# Editing a minibinder against a Rhodohalobacter DUF4174 domain-containing protein

Target sequence: MKLLLIFTFLPFFAMTQISSTDFRQDQPCTGKEISLESFQWENRILVISASHSDDETYQTQMDRFSSLEDEFLDRDLILISIFNEECSTLNGEAISDSSSQNIRERLSPKENGYSIFLIGKDSSVKLNQDELLEPDELFRVIDRMPMRQREMREGG

Starting binder sequence: NPLENFSIEELEEMLKEIRKKLSEEFYGFDGGEEPSDEEWDRYMKLTKEFKRILRVLREKEAR

Folding the sequences together gives this model.
């Protein structure tokens, strides 16, 4: 009598559609619409992925970067934090859910853990690891790039 | 500034063309290869023009 029991209806497609639509409406992160392409040829990008900003490795990483804003600016380096359980950020400012999803799809970071990516001005991935990146190592990787060395000589 | 005479759509198309040219000629540049002086001069000319156009576009979008 109750064909409403047809919640076992076949198309897993219908299940997927219901789930994704409802969750996006119920959990919107509002913020800038960005893409990694928005920064091509302007900035180098450091992308950190973690489940939440309380992640122990993420916190340690951010502590290691504290007070290095001038070193980041000198290298045209911006920071994107991609979170699963809270709004993702660009230099601490919230970005939209569509932006964070696009970045996840491009980089395929570790789903339930810490990942860090360095992206050059040419949009290629220069470094990808699942462990903390020491600032001195980050800066050495950038400063060995011929384009960076030329920038430093030309006053850039 | 002649760039002020272009619409947002025209500036976006100009950026797309410069980005395509940069990607075709200079992909990998920011990581591995020592540029020649000629390559550097072309790169700097294109990236300077790209940044000039992008600045005007951002200013128009903020209006």
């Amino acid at each position: 009598m109750k064909l409403l029991l047809i919640f076992t209806f076949l198309p897993f497609f219908a299940m997927t559609q219901i789930s994704s639509t409802d969750f996006r409406q119920d959990q919107p992160c509002t913020g800038k619409e960005i893409s990694l392409e928005s920064f091509q040829w302007e900035n180098r990008i450091l992308v950190i992925s973690a489940s939440h900003s309380d992640d122990e490795t993420y916190q340690t990483q951010m502590d290691r970067f504290s007070s290095l804003e001038d070193e980041f600016l000198d290298r045209d380096l911006i920071l994107i934090s991609i979170f699963n359980e809270e709004c993702s950020t660009l230099n601490g400012e919230a970005i939209s859910d569509s932006s964070s999803q696009n970045i996840r799809e491009r980089l395929s970071p570790k789903e339930n853990g810490y990942s860090i990516f360095l992206i050059g001005k040419d949009s290629s991935v220069k470094l990808n690891q699942d462990e903390l990146l020491e600032p001195d190592e980050l800066f050495r990787v950038i400063d060995r790039m011929p384009m960076r060395q030329r920038e430093m000589r030309e006053g850039g | 500034n002649p760039l002020e005479n272009f619409s947002i759509e025209e500036l976006e198309e100009m950026l797309k063309e410069i980005r395509k040219k940069l990607s075709e000629e200079f992909y990998g540049f920011d990581g591995g290869e020592e540029p020649s002086d000629e390559e550097w001069d072309r790169y700097m000319k294109l990236t300077k023009e790209f940044k000039r156009i992008l600045r005007v576009l951002r200013e128009k979008e903020a209006r």

All structures and binding outcomes described here were computed rather than measured.

## Step 1: F26Y+D30A+L54A

With F26Y+D30A+L54A in place, the binder was predicted to hold the target more loosely than the template, meaning the best design so far, here the starting one. Binder F26 had rested against target W41, and binder D30 had formed a salt bridge with target R44 and a hydrogen bond to the target's K121 backbone. The variant could not be placed reliably, so the cause remained open.

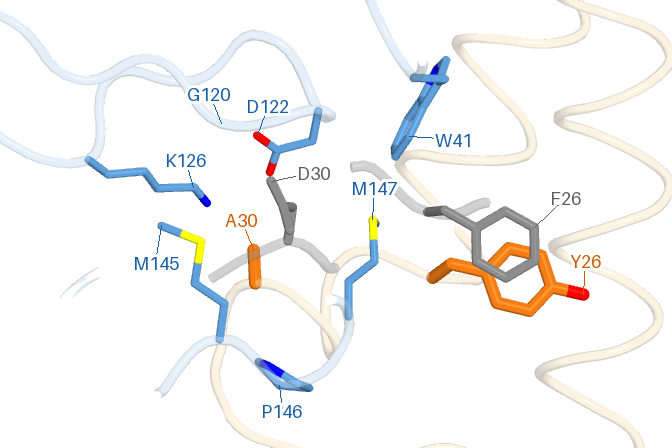
D30A and F26Y near target W41, D122 and K126, with old side chains gray, new ones orange and target residues blue. Here and below, any dashes link polar atoms that lie close in one sampled model; the text follows the consensus of the predictions, so the two can differ.

## Step 2: L22F+D30F+P35F

For L22F+D30F+P35F, modelled binding deteriorated against the template. Binder L22 had leaned on target W41, and phenylalanine could not reproduce binder D30's salt bridge. Added bulk or lost charge may have mattered, but no dependable complex emerged.

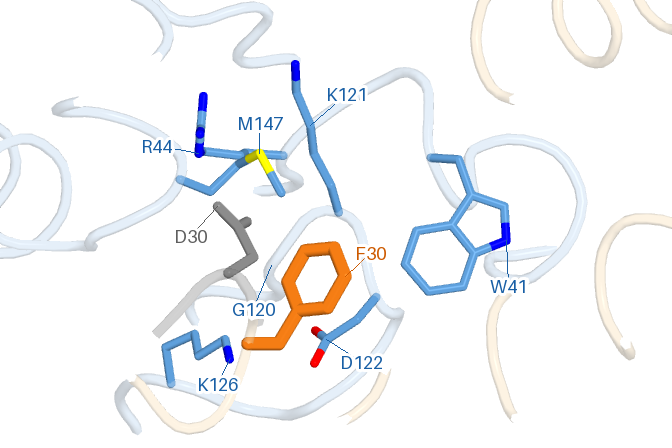
D30F near target R44, G120 and K121.

## Step 3: G32L+D37W+W40E

According to the model, G32L+D37W+W40E probably impaired recognition of the target. Binder D37 had paired with target R150, while binder W40 had covered target M147, R150 and E154. Losing both holds on this target helix may explain why the variant's position was uncertain.

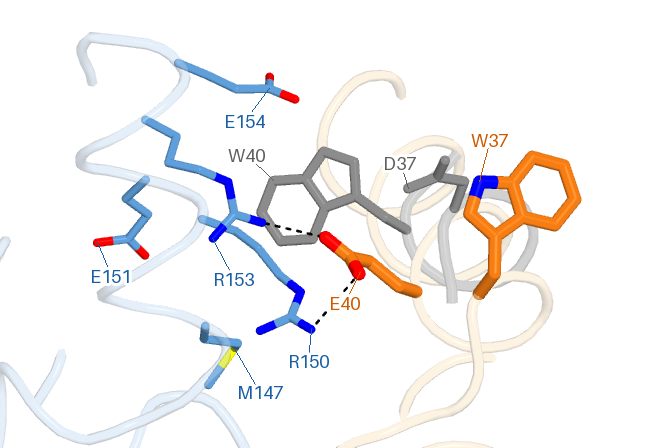
W40E and D37W near target M147, R150 and E154.

## Step 4: F26M+E34K+D37F

F26M+E34K+D37F was flagged for a possible loss of predicted affinity. It removed an aromatic ring beside target W41 and the acidic partner of target R150. Without a trustworthy placement, the new side chains' contacts could not be read.

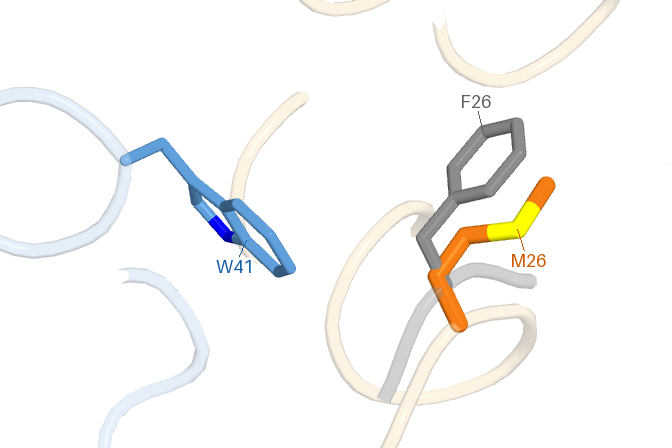
F26M beside target W41.

## Step 5: E34K+L54I+R58A

The binder bearing E34K+L54I+R58A performed like the template in the prediction and was not kept. Binder K34 and I54 settled against target P146 and E42, respectively, which their predecessors had only grazed. However, the salt bridge from binder R58 to target E42 vanished, and binder R19 let go of target Q40. Gains and losses may have cancelled.

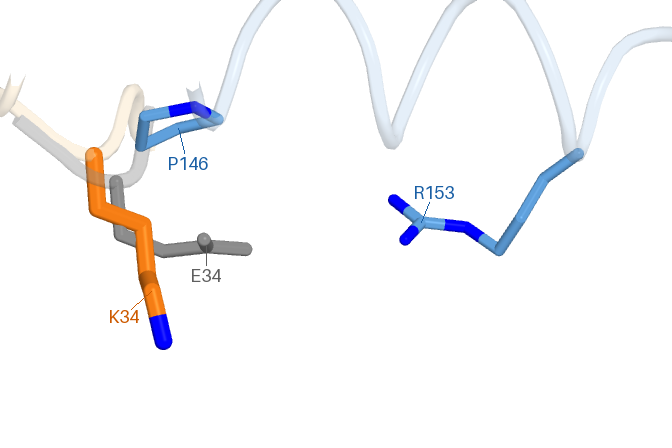
E34K near target P146 and R153.

## Step 6: F26G+G28W+G31I

The main point about F26G+G28W+G31I was that it weakened the predicted interaction. Glycine removed the ring that had met target W41, and tryptophan added bulk where the binder's G28 backbone had hydrogen-bonded to target D122. A cavity or crowding was plausible, though the model found no convincing arrangement.

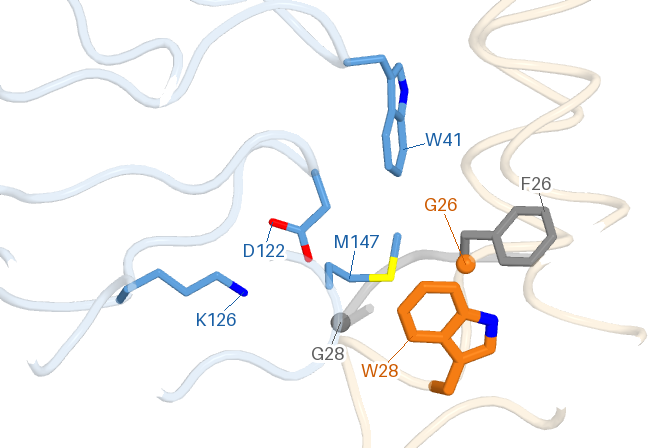
G28W and F26G, laid onto the earlier design's pose, near target W41 and D122.

## Step 7: E33N+W40A+R58K

With E33N+W40A+R58K in place, the binder was expected to bind as before, and the template stayed. Binder A40 lost nearly all the tryptophan's contact, while binder K58 preserved the salt bridge to target E42. New links from binder D41 to target R150 and binder S23 to target W41 may have compensated.

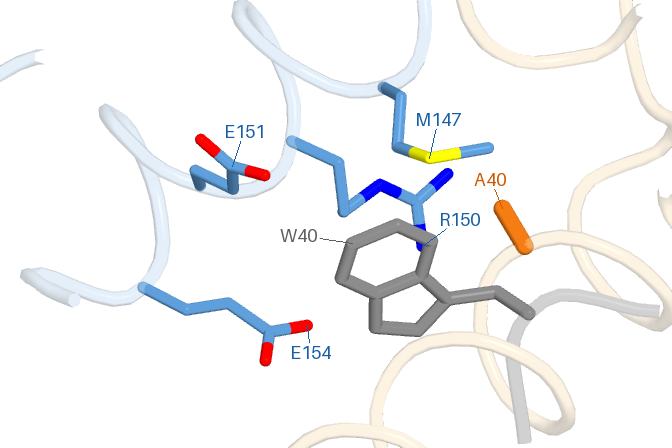
W40A near target M147, R150 and E154.

## Step 8: F29W+D30A+E33R

For F29W+D30A+E33R, computed binding fell below the template's. Binder F29 had lain against target M147, and alanine again removed binder D30's charge. No reliable complex was available to separate these effects from the charge reversal in the binder's loop.

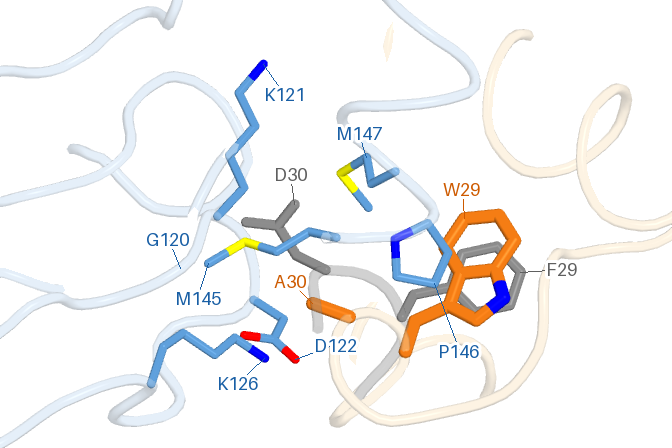
D30A and F29W near target K121, K126 and M147.

## Step 9: S23T+F50L

According to the model, S23T+F50L probably enhanced recognition of the target, by a large margin. Binder S23 had hydrogen-bonded to target Q40; threonine reached both Q40 and W41. Binder L50 maintained contact with target W41 using a smaller side chain. Binder R19 also rearranged, bonding to the target backbone at S38 and Q40 and lying against W41.

Together the edits seemed to improve the fit around target W41, although neither was tested alone. This variant became the template.

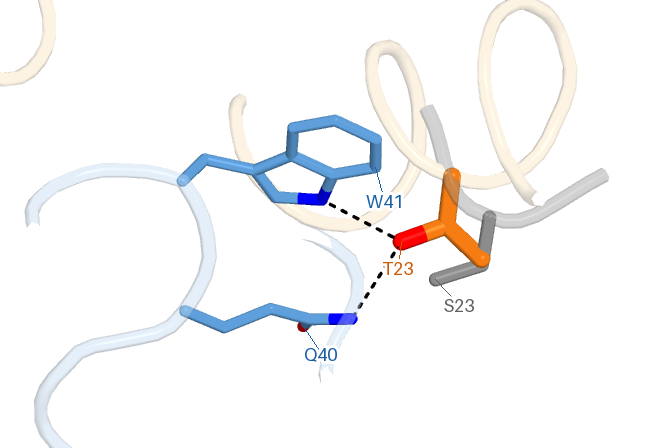
S23T beside target Q40 and W41.

## Step 10: L22M+E25T+Y43F

L22M+E25T+Y43F was flagged for a possible large loss of predicted affinity. Binder M22 and F43 retained their predecessors' partners, and binder position 25 had no steady contact either way. Binder Y27 lost its packing against target D122, as did binder W40 against target E151, but these changes hardly explained so large a drop.

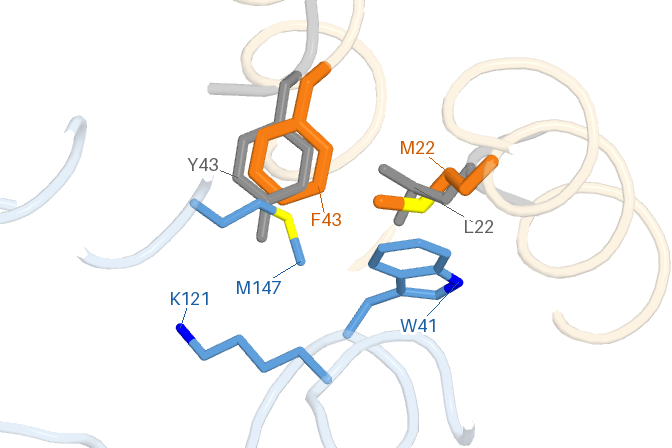
Y43F and L22M near target W41, K121 and M147.

## Step 11: D37E+L54V

The binder bearing D37E+L54V underperformed the template in the prediction. Binder E37 still paired with target R150, but the shorter binder V54 only brushed target E42, and binder L50 came away from target W41. Looser packing there was a plausible cause.

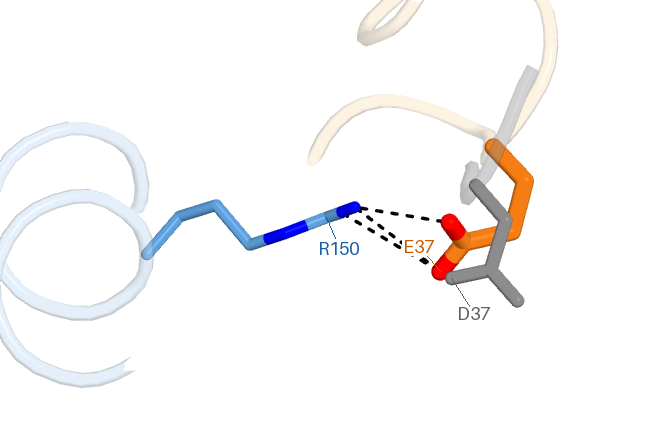
D37E beside target R150.

## Step 12: Y27F+D30S+Y43F

The thing to note about Y27F+D30S+Y43F was that it weakened the modelled interaction. In this template, binder D30 formed a salt bridge with target K126 and touched target M145; serine offered only a hydrogen bond to K126. Both new phenylalanines kept the tyrosines' partners, but binder F26 lost target W41, which may have contributed.

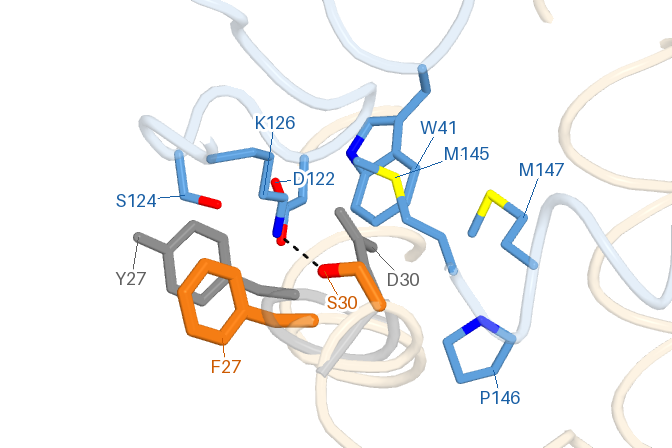
D30S and Y27F near target D122, K126 and M145.

## Step 13: R19K+Y27H+E34L

With R19K+Y27H+E34L in place, the binder was predicted to bind far more loosely. Binder K19 bonded to the target backbone at E37 instead of S38 and Q40. Binder H27 scarcely reached target D122, and binder L34 traded a salt bridge with target R153 for contact with target P146. The losses may have added up.

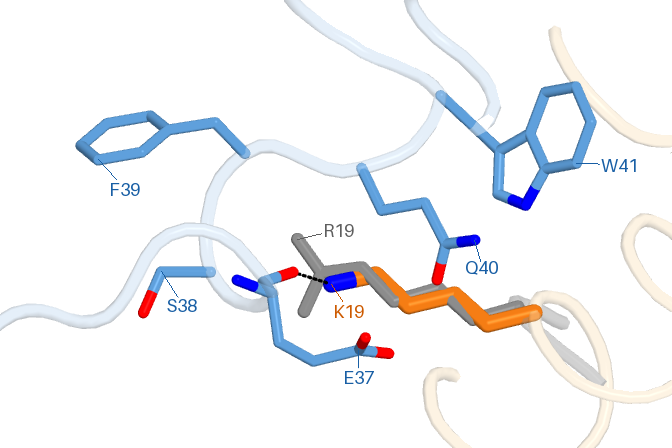
R19K near target E37, S38, Q40 and W41.

## Step 14: F29I+D30Q+D37E

For F29I+D30Q+D37E, predicted binding improved over the template. Binder I29 stayed against target M147, binder E37 kept the pairing with target R150, and binder E34 gained contact with target P146. Binder Q30 gave up the salt bridge to target K126, suggesting that it was dispensable here. The contacts did not clearly explain the gain. All three edits entered the template.

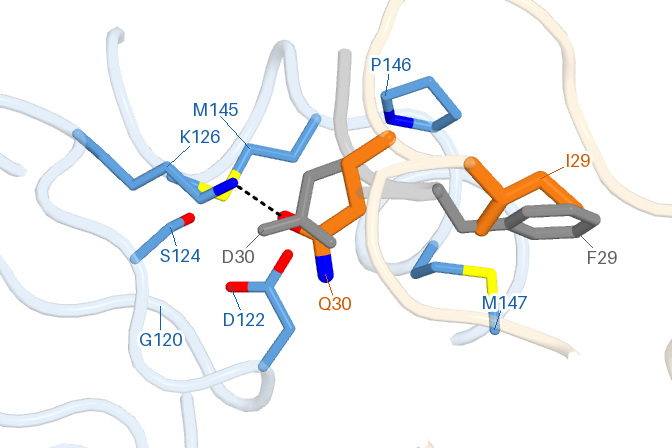
D30Q and F29I near target K126, M145, P146 and M147.

## Step 15: L22M+F26W

According to the model, L22M+F26W probably impaired recognition severely. Binder W26 kept target W41, reached target M147 and hydrogen-bonded to target D122. Yet the binder shifted: its T23 lost target Q40, and its Y27 left target D122 and S124. Richer contacts at one position did not guarantee a better interface.

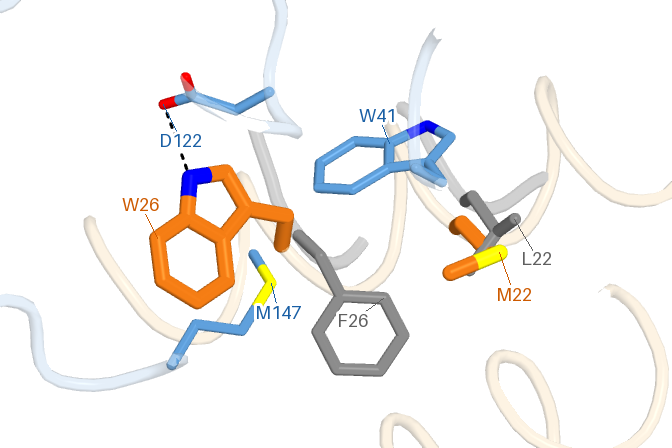
F26W and L22M near target W41, D122 and M147.

## Step 16: R19K+L22M+L54V

R19K+L22M+L54V was flagged as possibly neutral for predicted affinity and was not kept. Binder K19 lost arginine's bond to the target's Q40 backbone but gained a salt bridge with target E42. Binder M22 and V54 retained their partners. The binder shifted and its T23 lost target Q40, perhaps offsetting the new charge pair.

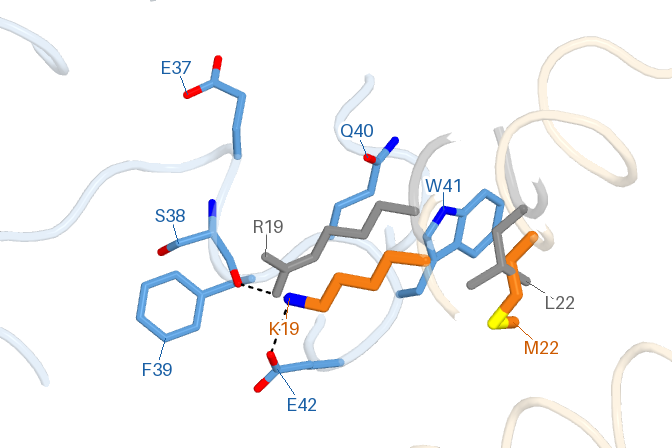
R19K and L22M near target S38, W41 and E42.

## Step 17: L22M+F26W+K48R

The binder bearing L22M+F26W+K48R fell far short of the template in the prediction. It differed from step 15 only by K48R, which gave a salt bridge to target E154. That did not rescue the design, which again shifted and lost the same contacts from binder T23 and Y27.

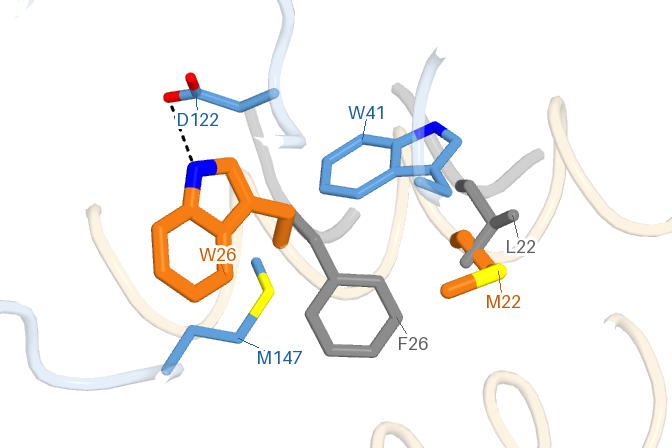
F26W and L22M beside target W41, D122 and M147.

## Step 18: R19K+F26W+Y43F

The main point about R19K+F26W+Y43F was that it strengthened the predicted interaction. Binder K19 kept the bonds to the target backbone at S38 and Q40 while adding a salt bridge to target E42. Binder W26 spanned target W41, D122 and M147, a mixed surface suited to a broad ring that can also donate a hydrogen bond. Binder F43 stayed against target W41 and M147.

The binder shifted and shed the same T23 and Y27 contacts as in steps 15 and 17, so those losses alone could not explain the earlier drops. The value of binder W26 apparently depended on the accompanying edits. This variant became the template.

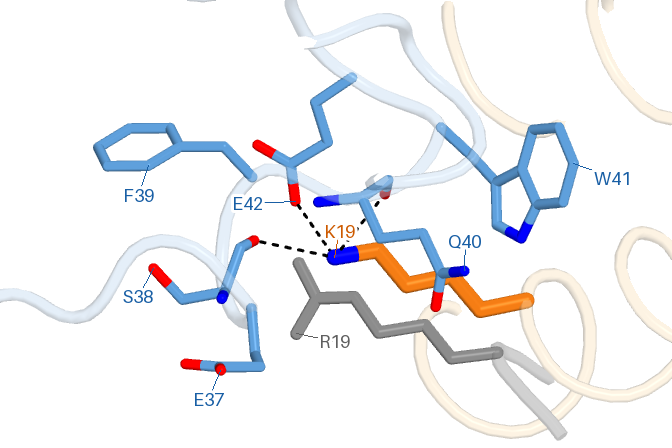
R19K near target S38, Q40, W41 and E42.

## Step 19: L22M+G31A

With L22M+G31A in place, the binder was expected to bind as before, and the template stayed. Binder M22 met target W41 as leucine had, and binder A31, like the glycine, made no lasting contact. Binder M22 and W26 coexisted here, which argued against an unavoidable clash between them.

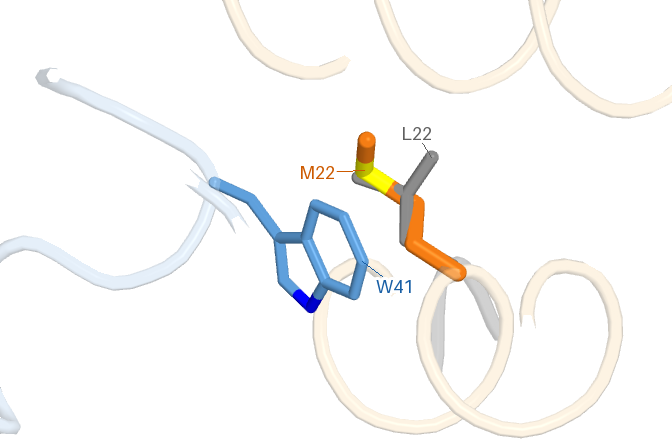
L22M beside target W41.

## The resulting design and what the target wants

The best design came from step 18 and carried R19K+T23 (from S23T) together with F26W+F29I+D30Q+D37E+Y43F+F50L. Its predicted binding was far better than the starting binder's, and its interface was modelled with confidence.

Final binder sequence: NPLENFSIEELEEMLKEIKKKLTEEWYGIQGGEEPSEEEWDRFMKLTKELKRILRVLREKEAR

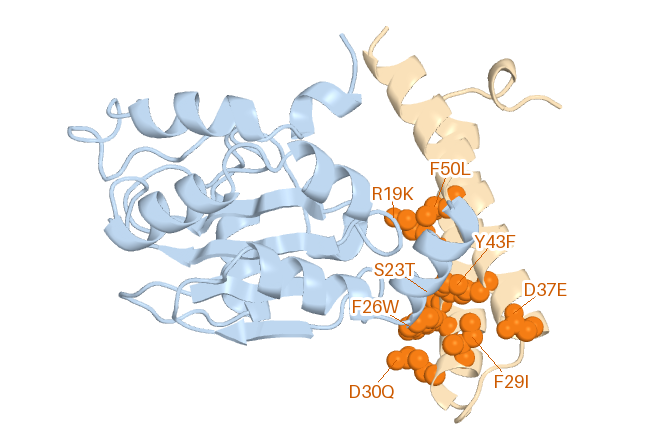
The whole final complex, with the target pale blue, the binder pale orange and side chains that differ from the start as orange spheres.

The predictions favored surrounding target W41 with hydrophobic side chains: leucines at binder positions 22 and 50, and aromatic rings at 26 and 43. Polar contacts bordered this cluster, with binder T23 hydrogen-bonding to target W41 and a long, basic residue at binder position 19 reaching the target backbone and, as lysine, target E42. Binder L54 also rested against E42.

On the target's helix, the favored designs kept an acid at binder position 37 opposite target R150. Binder W40, M44 and K48 added contact along that helix, although W40 was replaceable in one combination. Elsewhere, binder K51 paired with target D76.

The predictions disfavored combinations that removed the ring at binder position 26, removed the acid at 37, or replaced Y27. They also disfavored L22M+F26W without R19K+Y43F. Because edits came in groups, these preferences were inferences, and what they favored most was a set of side chains that fitted around target W41 together.